The target is a winged helix-turn-helix domain-containing protein from Methylococcaceae, possibly a single domain of it. Its site is a mostly helical surface, with some loop residues, that mixes charged, polar and hydrophobic side chains.

Target sequence: MNKPYQTTAQQREILFSHLLAHHRITTLEARTKLDILHPAGRILELRKDGKNIHTYWTTQETPKGKHRIACYVLLSGGSNE

The starting binder is an antibody Fv: VH: QVQLVQSGAEVKKPGSSVKVSCKASGGSISNLYISWVRQAPGQGLEWMGWILPGYDITNYAQKFQGRVIITADESSNTAYMELNSLKSEDTAVYYCAKRLNPSYSSSSKTLSYALDIWGQGTMVTVSS VL: DIVLTQTPLSLPVSLGDQASISCRSSQSLVDPANGDQLHWYLQKPGQSPKLLIYKVSNRYSGVPDRFSGSGSGTDFTLKISRVEAEDLGVYFCSQAKLGIPATFGAGTKLELK

The predicted pose of the binder on its target:
């Protein structure tokens, strides 16, 4: 069954709700678990809204080589909200 | 329109657990935010937490963290709230309620967190 | 947690009166992304709460136009221009905001004199 389209407002809420529950999310997880293809834009909007989210870059190895992938981490206050 | 029907009243002993069900009809629960709110006799309303079943995301009020478990079963279209280590102070009517549909709140890109459809409530009595 | 203080806690009226209920928030509810998330519910005896007004001033479907909401920031008001018998019950204000626990006011009982 096809999922309904998400608005950008819904994507911000889903992404931040995940960060509240799980502390972190990678770009791959945002795509596969939350159906958010381009989480970086949503993260920037959440930061402008005062959410304390930091980007860490990590290397994911595959048979074809190394790839950089963003990991978004909710810092200070997020673990207490 | 979505309707929410809850399980029946329960009488429990202190120290036990209760699990209240909230079955949706008229729409899939998968993309609904389902909140749980309780009301002790003669008292106001107290938010406990919510679930977004399609993404299995939950959020709990700090007061209930560690004692409440909110779950959903998409195949039965039912949300659940389990409250553990019951005390007499947990005697209350427990409601499930869904968040206002974004499309109903207009075609705007803003969200509403209002709760528009409520279950009928489930009385849970904790007594020795 | 954000505390919502409702006044009065009891509001005796005659049918046809104008009624006004205040809700004051311990913190600003300004939300540029989604608008102020201050909502009003009516609960009649033995019933579930029913949504009246969402996001300060928006009437929910089926709610008569004698109900109006106003306010911003920390101070909000619900007004009933002409009270009818079906309006009697307990009114709750509520707030919710992404990442902040939802809370409710203690309620205002609208009752006949």
């Amino acid at each position: 069954m096809n999922k309904p389209y998400q608005t950008t407002a819904q994507q911000r809420e889903i992404l931040f709700s995940h960060l509240l529950a799980h502390h972190r999310i990678t770009t791959l997880e945002a795509r596969t678990k939350l159906d958010i293809l381009h989480p970086a834009g949503r993260i920037l909007e959440l930061r402008k809204d005062g959410k304390n989210i930091h980007t860490y870059w990590t290397t994911q190895e595959t048979p074809k080589g190394k790839h950089r992938i963003a990991c978004y981490v909710l810092l200070s206050g997020g673990s207490n909200e | 329109q979505v309707q929410l029907v809850q399980s029946g009243a329960e009488v429990k002993k202190p120290g036990s657990s209760v699990k209240v069900s909230c079955k949706a009809s008229g729409g899939s629960i998968s993309n609904l935010y389902i909140s749980w709110v309780r009301q002790a006799p003669g008292q106001g309303l107290e938010w406990m937490g919510w679930i977004l079943p399609g993404y299995d995301i939950t959020n709990y009020a700090q007061k209930f963290q560690g004692r409440v478990i909110i779950t959903a079963d998409e195949s039965s279209n039912t949300a659940y709230m389990e409250l553990n280590s019951l005390k007499s102070e947990d005697t209350a009517v427990y409601y499930c309620a869904k968040r206002l549909n974004p499309s109903y709140s207009s075609s705007s890109k803003t969200l509403s967190y209002a709760l528009d459809i409520w279950g009928q409530g489930t009385m849970v009595t904790v007594s020795s | 947690d954000i505390v919502l203080t409702q006044t009065p806690l009891s509001l005796p009226v005659s049918l046809g009166d104008q009624a006004s209920i205040s809700c004051r928030s311990s913190q600003s509810l300004v939300d540029p992304a989604n608008g102020d998330q201050l909502h009003w519910y009516l609960q009649k005896p033995g019933q579930s709460p029913k949504l009246l007004i969402y996001k300060v001033s928006n009437r929910y479907s089926g709610v008569p136009d004698r109900f109006s909401g106003s306010g911003s920031g920390t101070d909000f008001t619900l007004k009933i221009s002409r009270v009818e018998a079906e309006d009697l019950g307990v009114y709750f204000c509520s707030q919710a905001k992404l990442g902040i626990p939802a809370t409710f006011g203690a309620g205002t009982k609208l009752e006949l004199k």

Residues are numbered sequentially along each chain, not by an antibody scheme, and binder residues are marked VH or VL. Each trial edits the parent sequence, meaning the best design so far, and is compared with it. All structures and outcomes here are computed predictions, so real binding may differ.

Trial 1. What happens with VH L111P, VH Y113V and VL L98F together?

Result: The combination is expected to hurt. In the parent sequence all three residues lie against target E13, with VH Y113 also hydrogen bonding to it. VH L111 additionally meets target A9, and VL L98 meets target F16. Proline restricts the backbone, valine cannot supply that hydrogen bond, and phenylalanine adds bulk. The variant cannot be placed reliably, so the cause stays open.

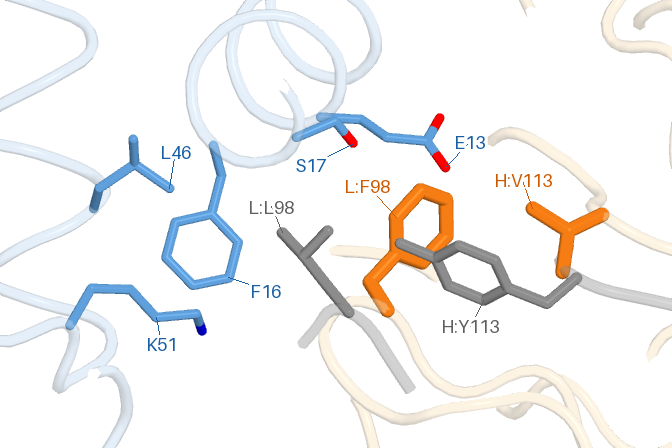
VL L98F and VH Y113V near target E13, F16 and S17, with old side chains gray, new ones orange and target residues blue. These views use one predicted model apiece and draw its polar contacts as dashes; a bond that most other predictions lack is treated as absent in the text.

Trial 2. How does the design fare with VH Y55W, VH I57L and VL N34T?

Result: These edits are expected to hurt. Beforehand, VH Y55 hydrogen bonds to target Q6 and rests on target I14 and L34, VH I57 covers target S17 and H18, and VL N34 grazes target A9. Tryptophan lacks tyrosine's hydroxyl and leucine branches differently from isoleucine. Either could disturb the fit, but the new arrangement is uncertain.

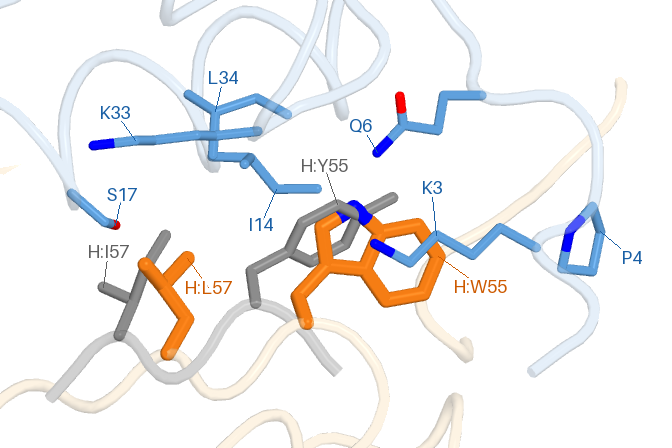
VH Y55W and VH I57L with target Q6, I14, S17 and L34.

Trial 3. What does VL L98F do alone?

Result: Even alone, it is expected to hurt. The leucine in CDR-L3 fits against target E13 and F16, whereas the phenylalanine variant has no dependable placement. A rigid ring may be the wrong shape for this space. The edit could account for some of the loss in trial 1, though that does not clear the other two.

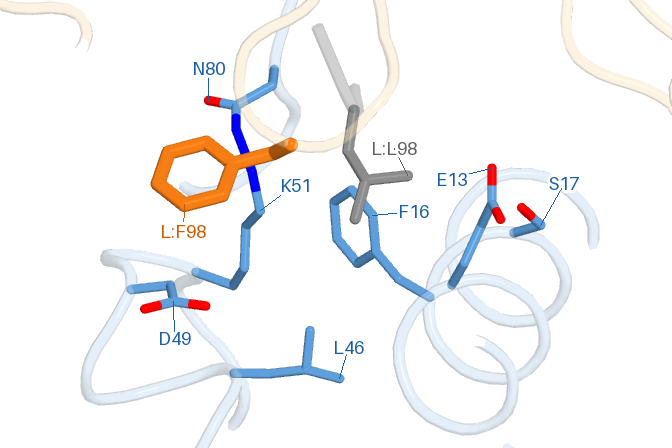
VL L98F among target E13, F16, S17 and L46.

Trial 4. What follows from VH Y33W, in CDR-H1?

Result: Tryptophan is expected to help, and it enters the parent sequence. The tyrosine both touches target E13 and hydrogen bonds to it. Tryptophan keeps the packing without the bond, while VL L98 gains contact with target L20. The broader ring may seat the binder well enough on the helix to outweigh the lost bond.

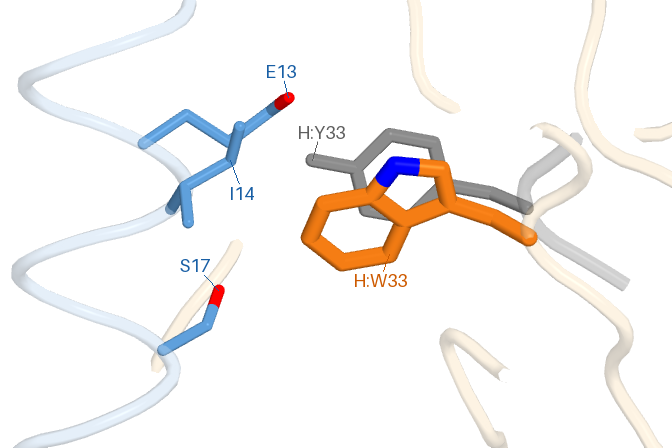
VH Y33W beside target E13, I14 and S17.

Trial 5. What about VH W33L, VH L111Y and VL L98I?

Result: This set is expected to hurt badly. All three parent residues surround target E13, with VH L111 also reaching target A9 and VL L98 reaching target F16 and L20. Shrinking one side chain, enlarging another and rebranching the third plausibly spoils their joint fit, although there is no trustworthy structure to confirm it.

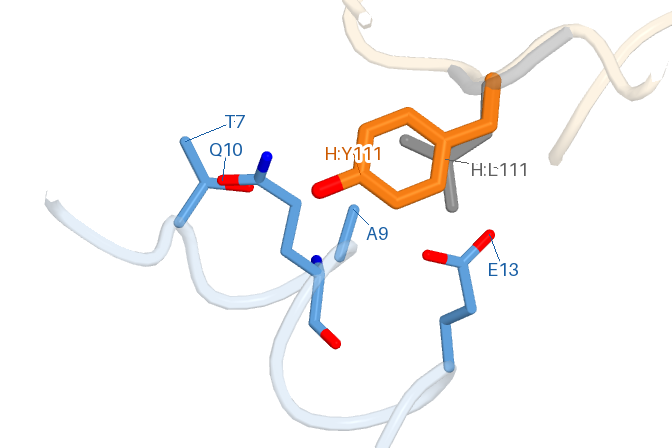
VH L111Y, overlaid on the parent's pose, with target T7, A9, Q10 and E13.

Trial 6. What is the effect of VH N31D, VH Y55R and VH D56S?

Result: Together they are expected to hurt. In the parent sequence, VH N31 touches target P4 and VH D56 brushes target H22. VH Y55 bonds to target Q6 and lies against target K3, I14 and L34. Arginine would bring a positive charge near a lysine and two hydrophobic residues, a possible mismatch. However, every edit alters charge, and the variant's placement is unclear.

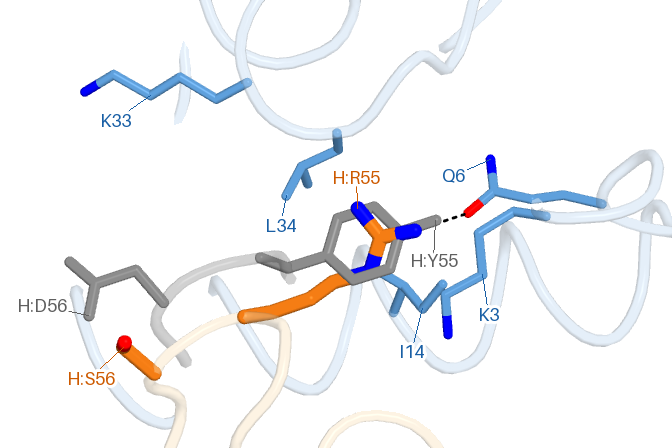
VH Y55R and VH D56S with target K3, Q6, I14 and L34.

Trial 7. How do VH I57T, VH T58W and VH R99G affect the design?

Result: They are expected to hurt considerably. Glycine removes the side chain with which VH R99 forms a salt bridge to target E13. Threonine offers less hydrophobic surface where VH I57 meets target S17 and H18, and tryptophan adds bulk where VH T58 only skims target A21. The new contacts cannot be established, and any of these changes might contribute.

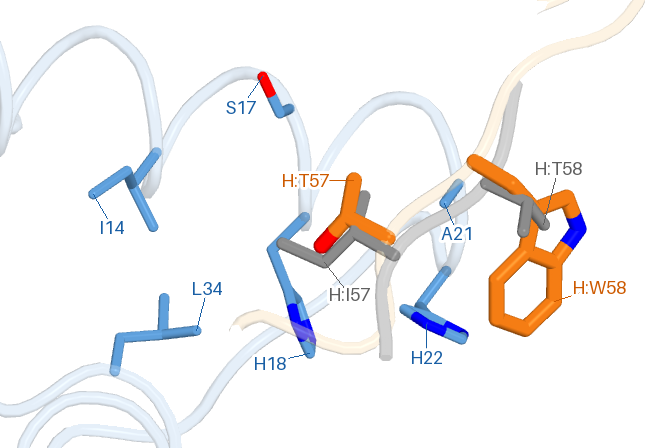
VH I57T and VH T58W, superimposed on the parent's pose, near target S17, H18, A21 and H22.

Trial 8. What if VH W33L and VH Y55T are combined with VL L98F?

Result: The trio is expected to hurt. It removes the aromatic ring at VH 33, next to target E13, and the one at VH 55, next to target I14 and L34. Threonine is probably too short to keep the bond to target Q6. No reliable complex emerges, and since VL L98F is unfavorable alone, the cost of losing either ring is unknown.

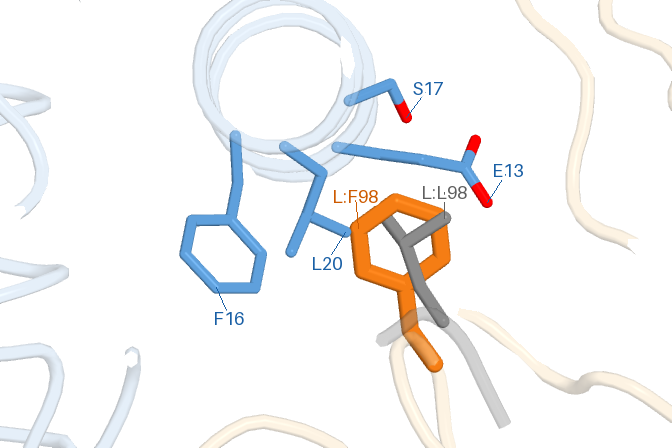
VL L98F with target E13, F16, S17 and L20.

Trial 9. What comes of VH W33Y, VH Y113L and VL K97G?

Result: These are expected to hurt a great deal. VH W33Y undoes the earlier gain, leucine cannot reproduce the hydrogen bond from VH Y113 to target E13, and glycine may loosen CDR-L3, although VL K97 has no consistent target contact in the parent sequence. With the variant's position unresolved, the loss cannot be assigned to one edit.

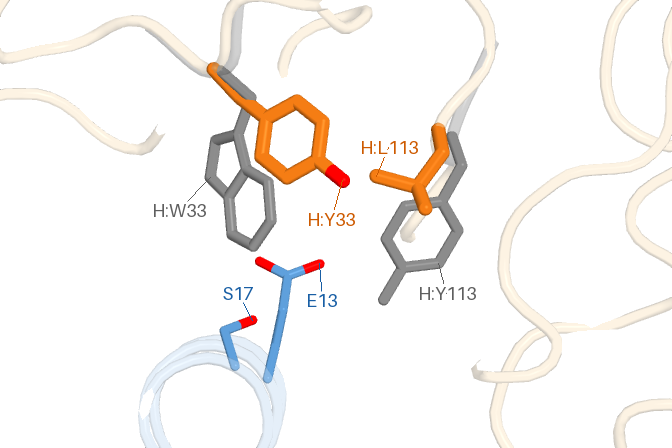
VH W33Y and VH Y113L, laid over the parent's pose, beside target E13 and S17.

Trial 10. What does the single edit VH L111Q do?

Result: It is expected to make little difference, and the parent sequence keeps leucine. Leucine sits against target A9 and E13, while the more polar glutamine only grazes E13. Meanwhile VH Y104 gains contact with target T7, A9 and Q10, so another part of CDR-H3 may make up for the lost packing.

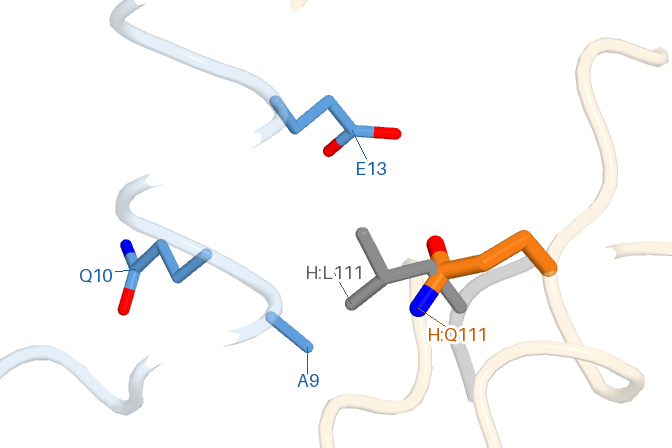
VH L111Q near target A9, Q10 and E13.

Trial 11. How does the design respond to VH S28T?

Result: The edit is expected to be about neutral and is not carried forward. Neither serine nor threonine makes lasting contact with the target, which may explain why an extra methyl group matters little. VH N31 loses its contact with target P4 at no evident cost.

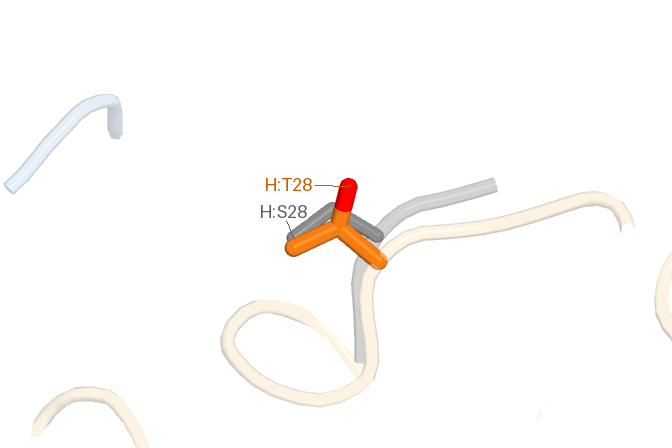
VH S28T, with no target residue close enough to draw.

Trial 12. What happens with VH N59Y, VH S108D and VH L111M?

Result: The set is expected to help, and all three edits join the parent sequence. VH N59 only skims target S17, L20 and A21, whereas tyrosine settles against L20, a good hydrophobic partner for its ring. Flexible VH M111 keeps leucine's contacts with target A9 and E13 and adds Q10. VH D108 gives up serine's faint contact with target T7 and A9, and VH Y55 leaves target K3. The added packing is a likely source of the gain, but no edit is tested alone.

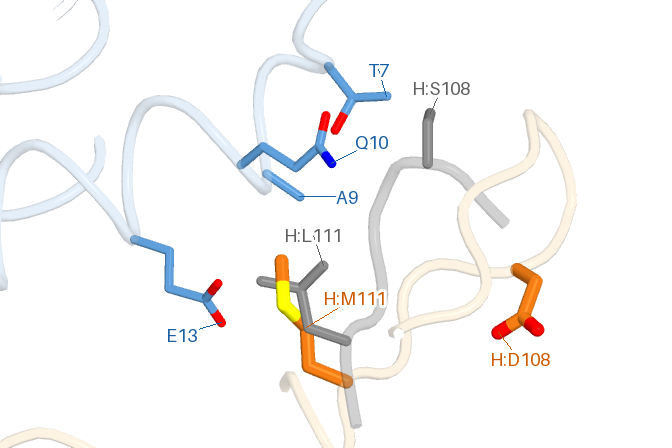
VH L111M and VH S108D with target T7, A9, Q10 and E13.

Trial 13. What do VH L52S, VH Y55L and VH I57R do within CDR-H2?

Result: They are expected to hurt severely. VH L52 only brushes target I14, but VH Y55 rests on target I14 and L34 and bonds to Q6, which leucine's side chain cannot do. Arginine puts a long, charged group where VH I57 meets target S17 and H18. The loop probably loses its fit, though no firm placement shows how.

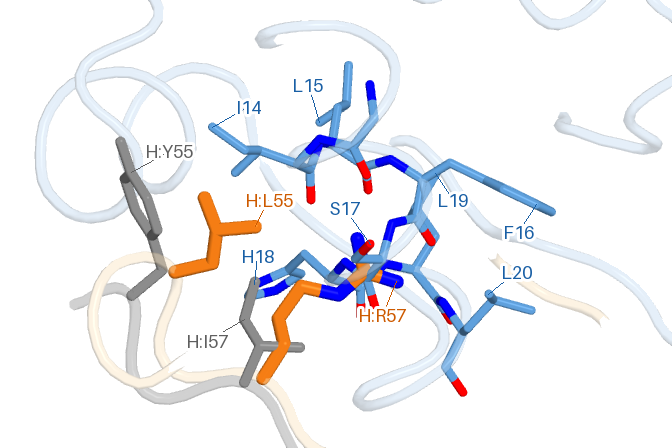
VH Y55L and VH I57R, overlaid on the parent's pose, along target E13 to L20.

Trial 14. How about VH Y59R, VH Y113H and VL L98I?

Result: This combination is expected to hurt. VH R59 still lies against target L20 and adds a hydrogen bond to its backbone, and a backbone hydrogen bond appears between VH D56 and target H22. VH H113 keeps the bond to target E13 but loses the packing. VL I98 retains target E13 and F16 but loses L20. The lost packing may outweigh the added hydrogen bonds, although the contacts do not settle this.

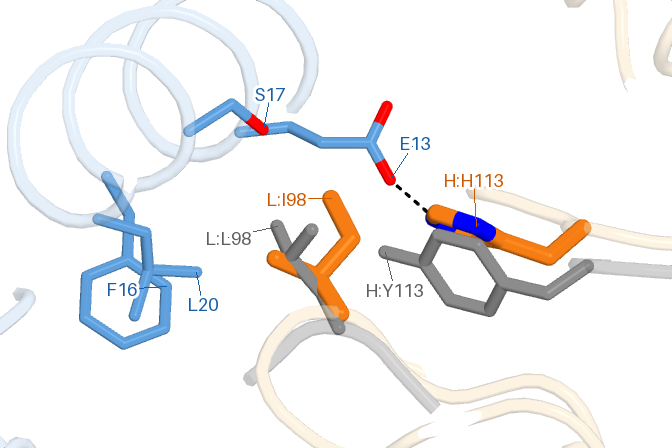
VL L98I and VH Y113H near target E13, F16, S17 and L20.

Trial 15. What is the effect of VH D108S, VH Y113L and VL A33V?

Result: These edits are expected to help greatly, and the parent sequence takes all three. VL V33 reaches target D49, where the smaller alanine has no regular contact. VH 108 returns to serine without engaging the target. VH L113 gives up both the packing and the hydrogen bond to target E13, but VH Y104 now bonds to that glutamate. VH W33 also gains a hydrogen bond to target S17, and VH M111 trades target A9 for R12.

This suggests that CDR-H3 rearranges to give target E13 a different partner. No single edit can take the credit, and since VH Y113L also appears in the poor combination of trial 9, its effect may depend on its neighbors.

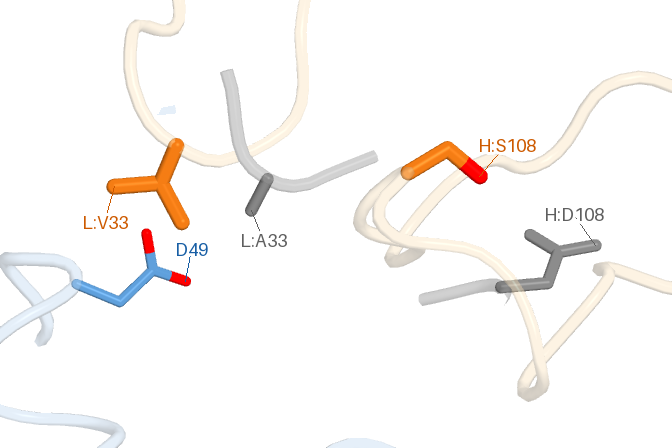
VL A33V and VH D108S, shown with target D49.

Trial 16. What does VH R99A do by itself?

Result: Alanine is expected to hurt greatly, so arginine stays. VH R99 forms a salt bridge with target E13, and alanine has neither the charge nor the reach to replace it. The variant cannot be positioned with confidence. This points to the salt bridge as an anchor of the modelled interface, consistent with the large loss in trial 7, which includes glycine here.

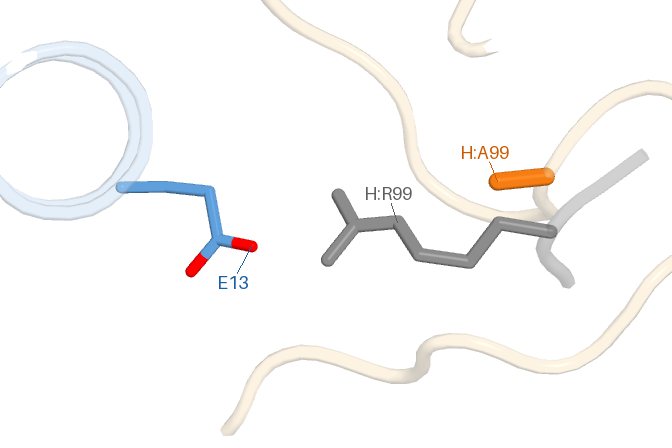
VH R99A beside target E13.

The best design overall comes from trial 15 and is predicted to be far better than the start. It carries VH Y33W, VH N59Y, VH L111M, VH Y113L and VL A33V, and its interface is modelled with confidence.

Final sequence: VH: QVQLVQSGAEVKKPGSSVKVSCKASGGSISNLWISWVRQAPGQGLEWMGWILPGYDITYYAQKFQGRVIITADESSNTAYMELNSLKSEDTAVYYCAKRLNPSYSSSSKTMSLALDIWGQGTMVTVSS VL: DIVLTQTPLSLPVSLGDQASISCRSSQSLVDPVNGDQLHWYLQKPGQSPKLLIYKVSNRYSGVPDRFSGSGSGTDFTLKISRVEAEDLGVYFCSQAKLGIPATFGAGTKLELK

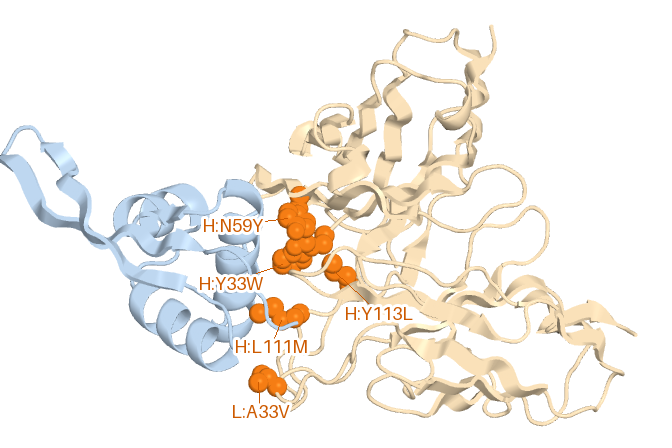
The final complex, with the target pale blue, the binder pale orange and side chains that differ from the start as orange spheres.

What does this target want from a binder?

The predictions favor surrounding target E13 with a positive charge, hydrogen bond donors and close packing. VH R99 supplies the charge, while VH Y104, VH T110 and the backbone of VH M111 supply hydrogen bonds. Tryptophan at VH 33, methionine at VH 111 and leucine at VL 98 pack around the glutamate. Single edits support arginine at VH 99, tryptophan at VH 33 and leucine at VL 98 most directly, whereas VH 111 also tolerates glutamine.

Farther out, the favored design uses aromatic and hydrophobic side chains: VH W50 and VH I57 on target S17, VH Y59 on target L20, and VH Y55 on target I14 and L34 with a hydrogen bond to Q6. VL V33 packs against target D49 and VL N34 hydrogen bonds to it, despite the nearby like charge of VL D31. VL K97 forms a salt bridge with target E81.

The predictions argue against removing the arginine at VH 99 or placing phenylalanine at VL 98. Replacing VH Y55 or VH I57 also looks unfavorable, though that evidence comes only from combined edits. Individual hydrogen bonds appear more negotiable, since the best design gives up two of the original ones to target E13 and forms others.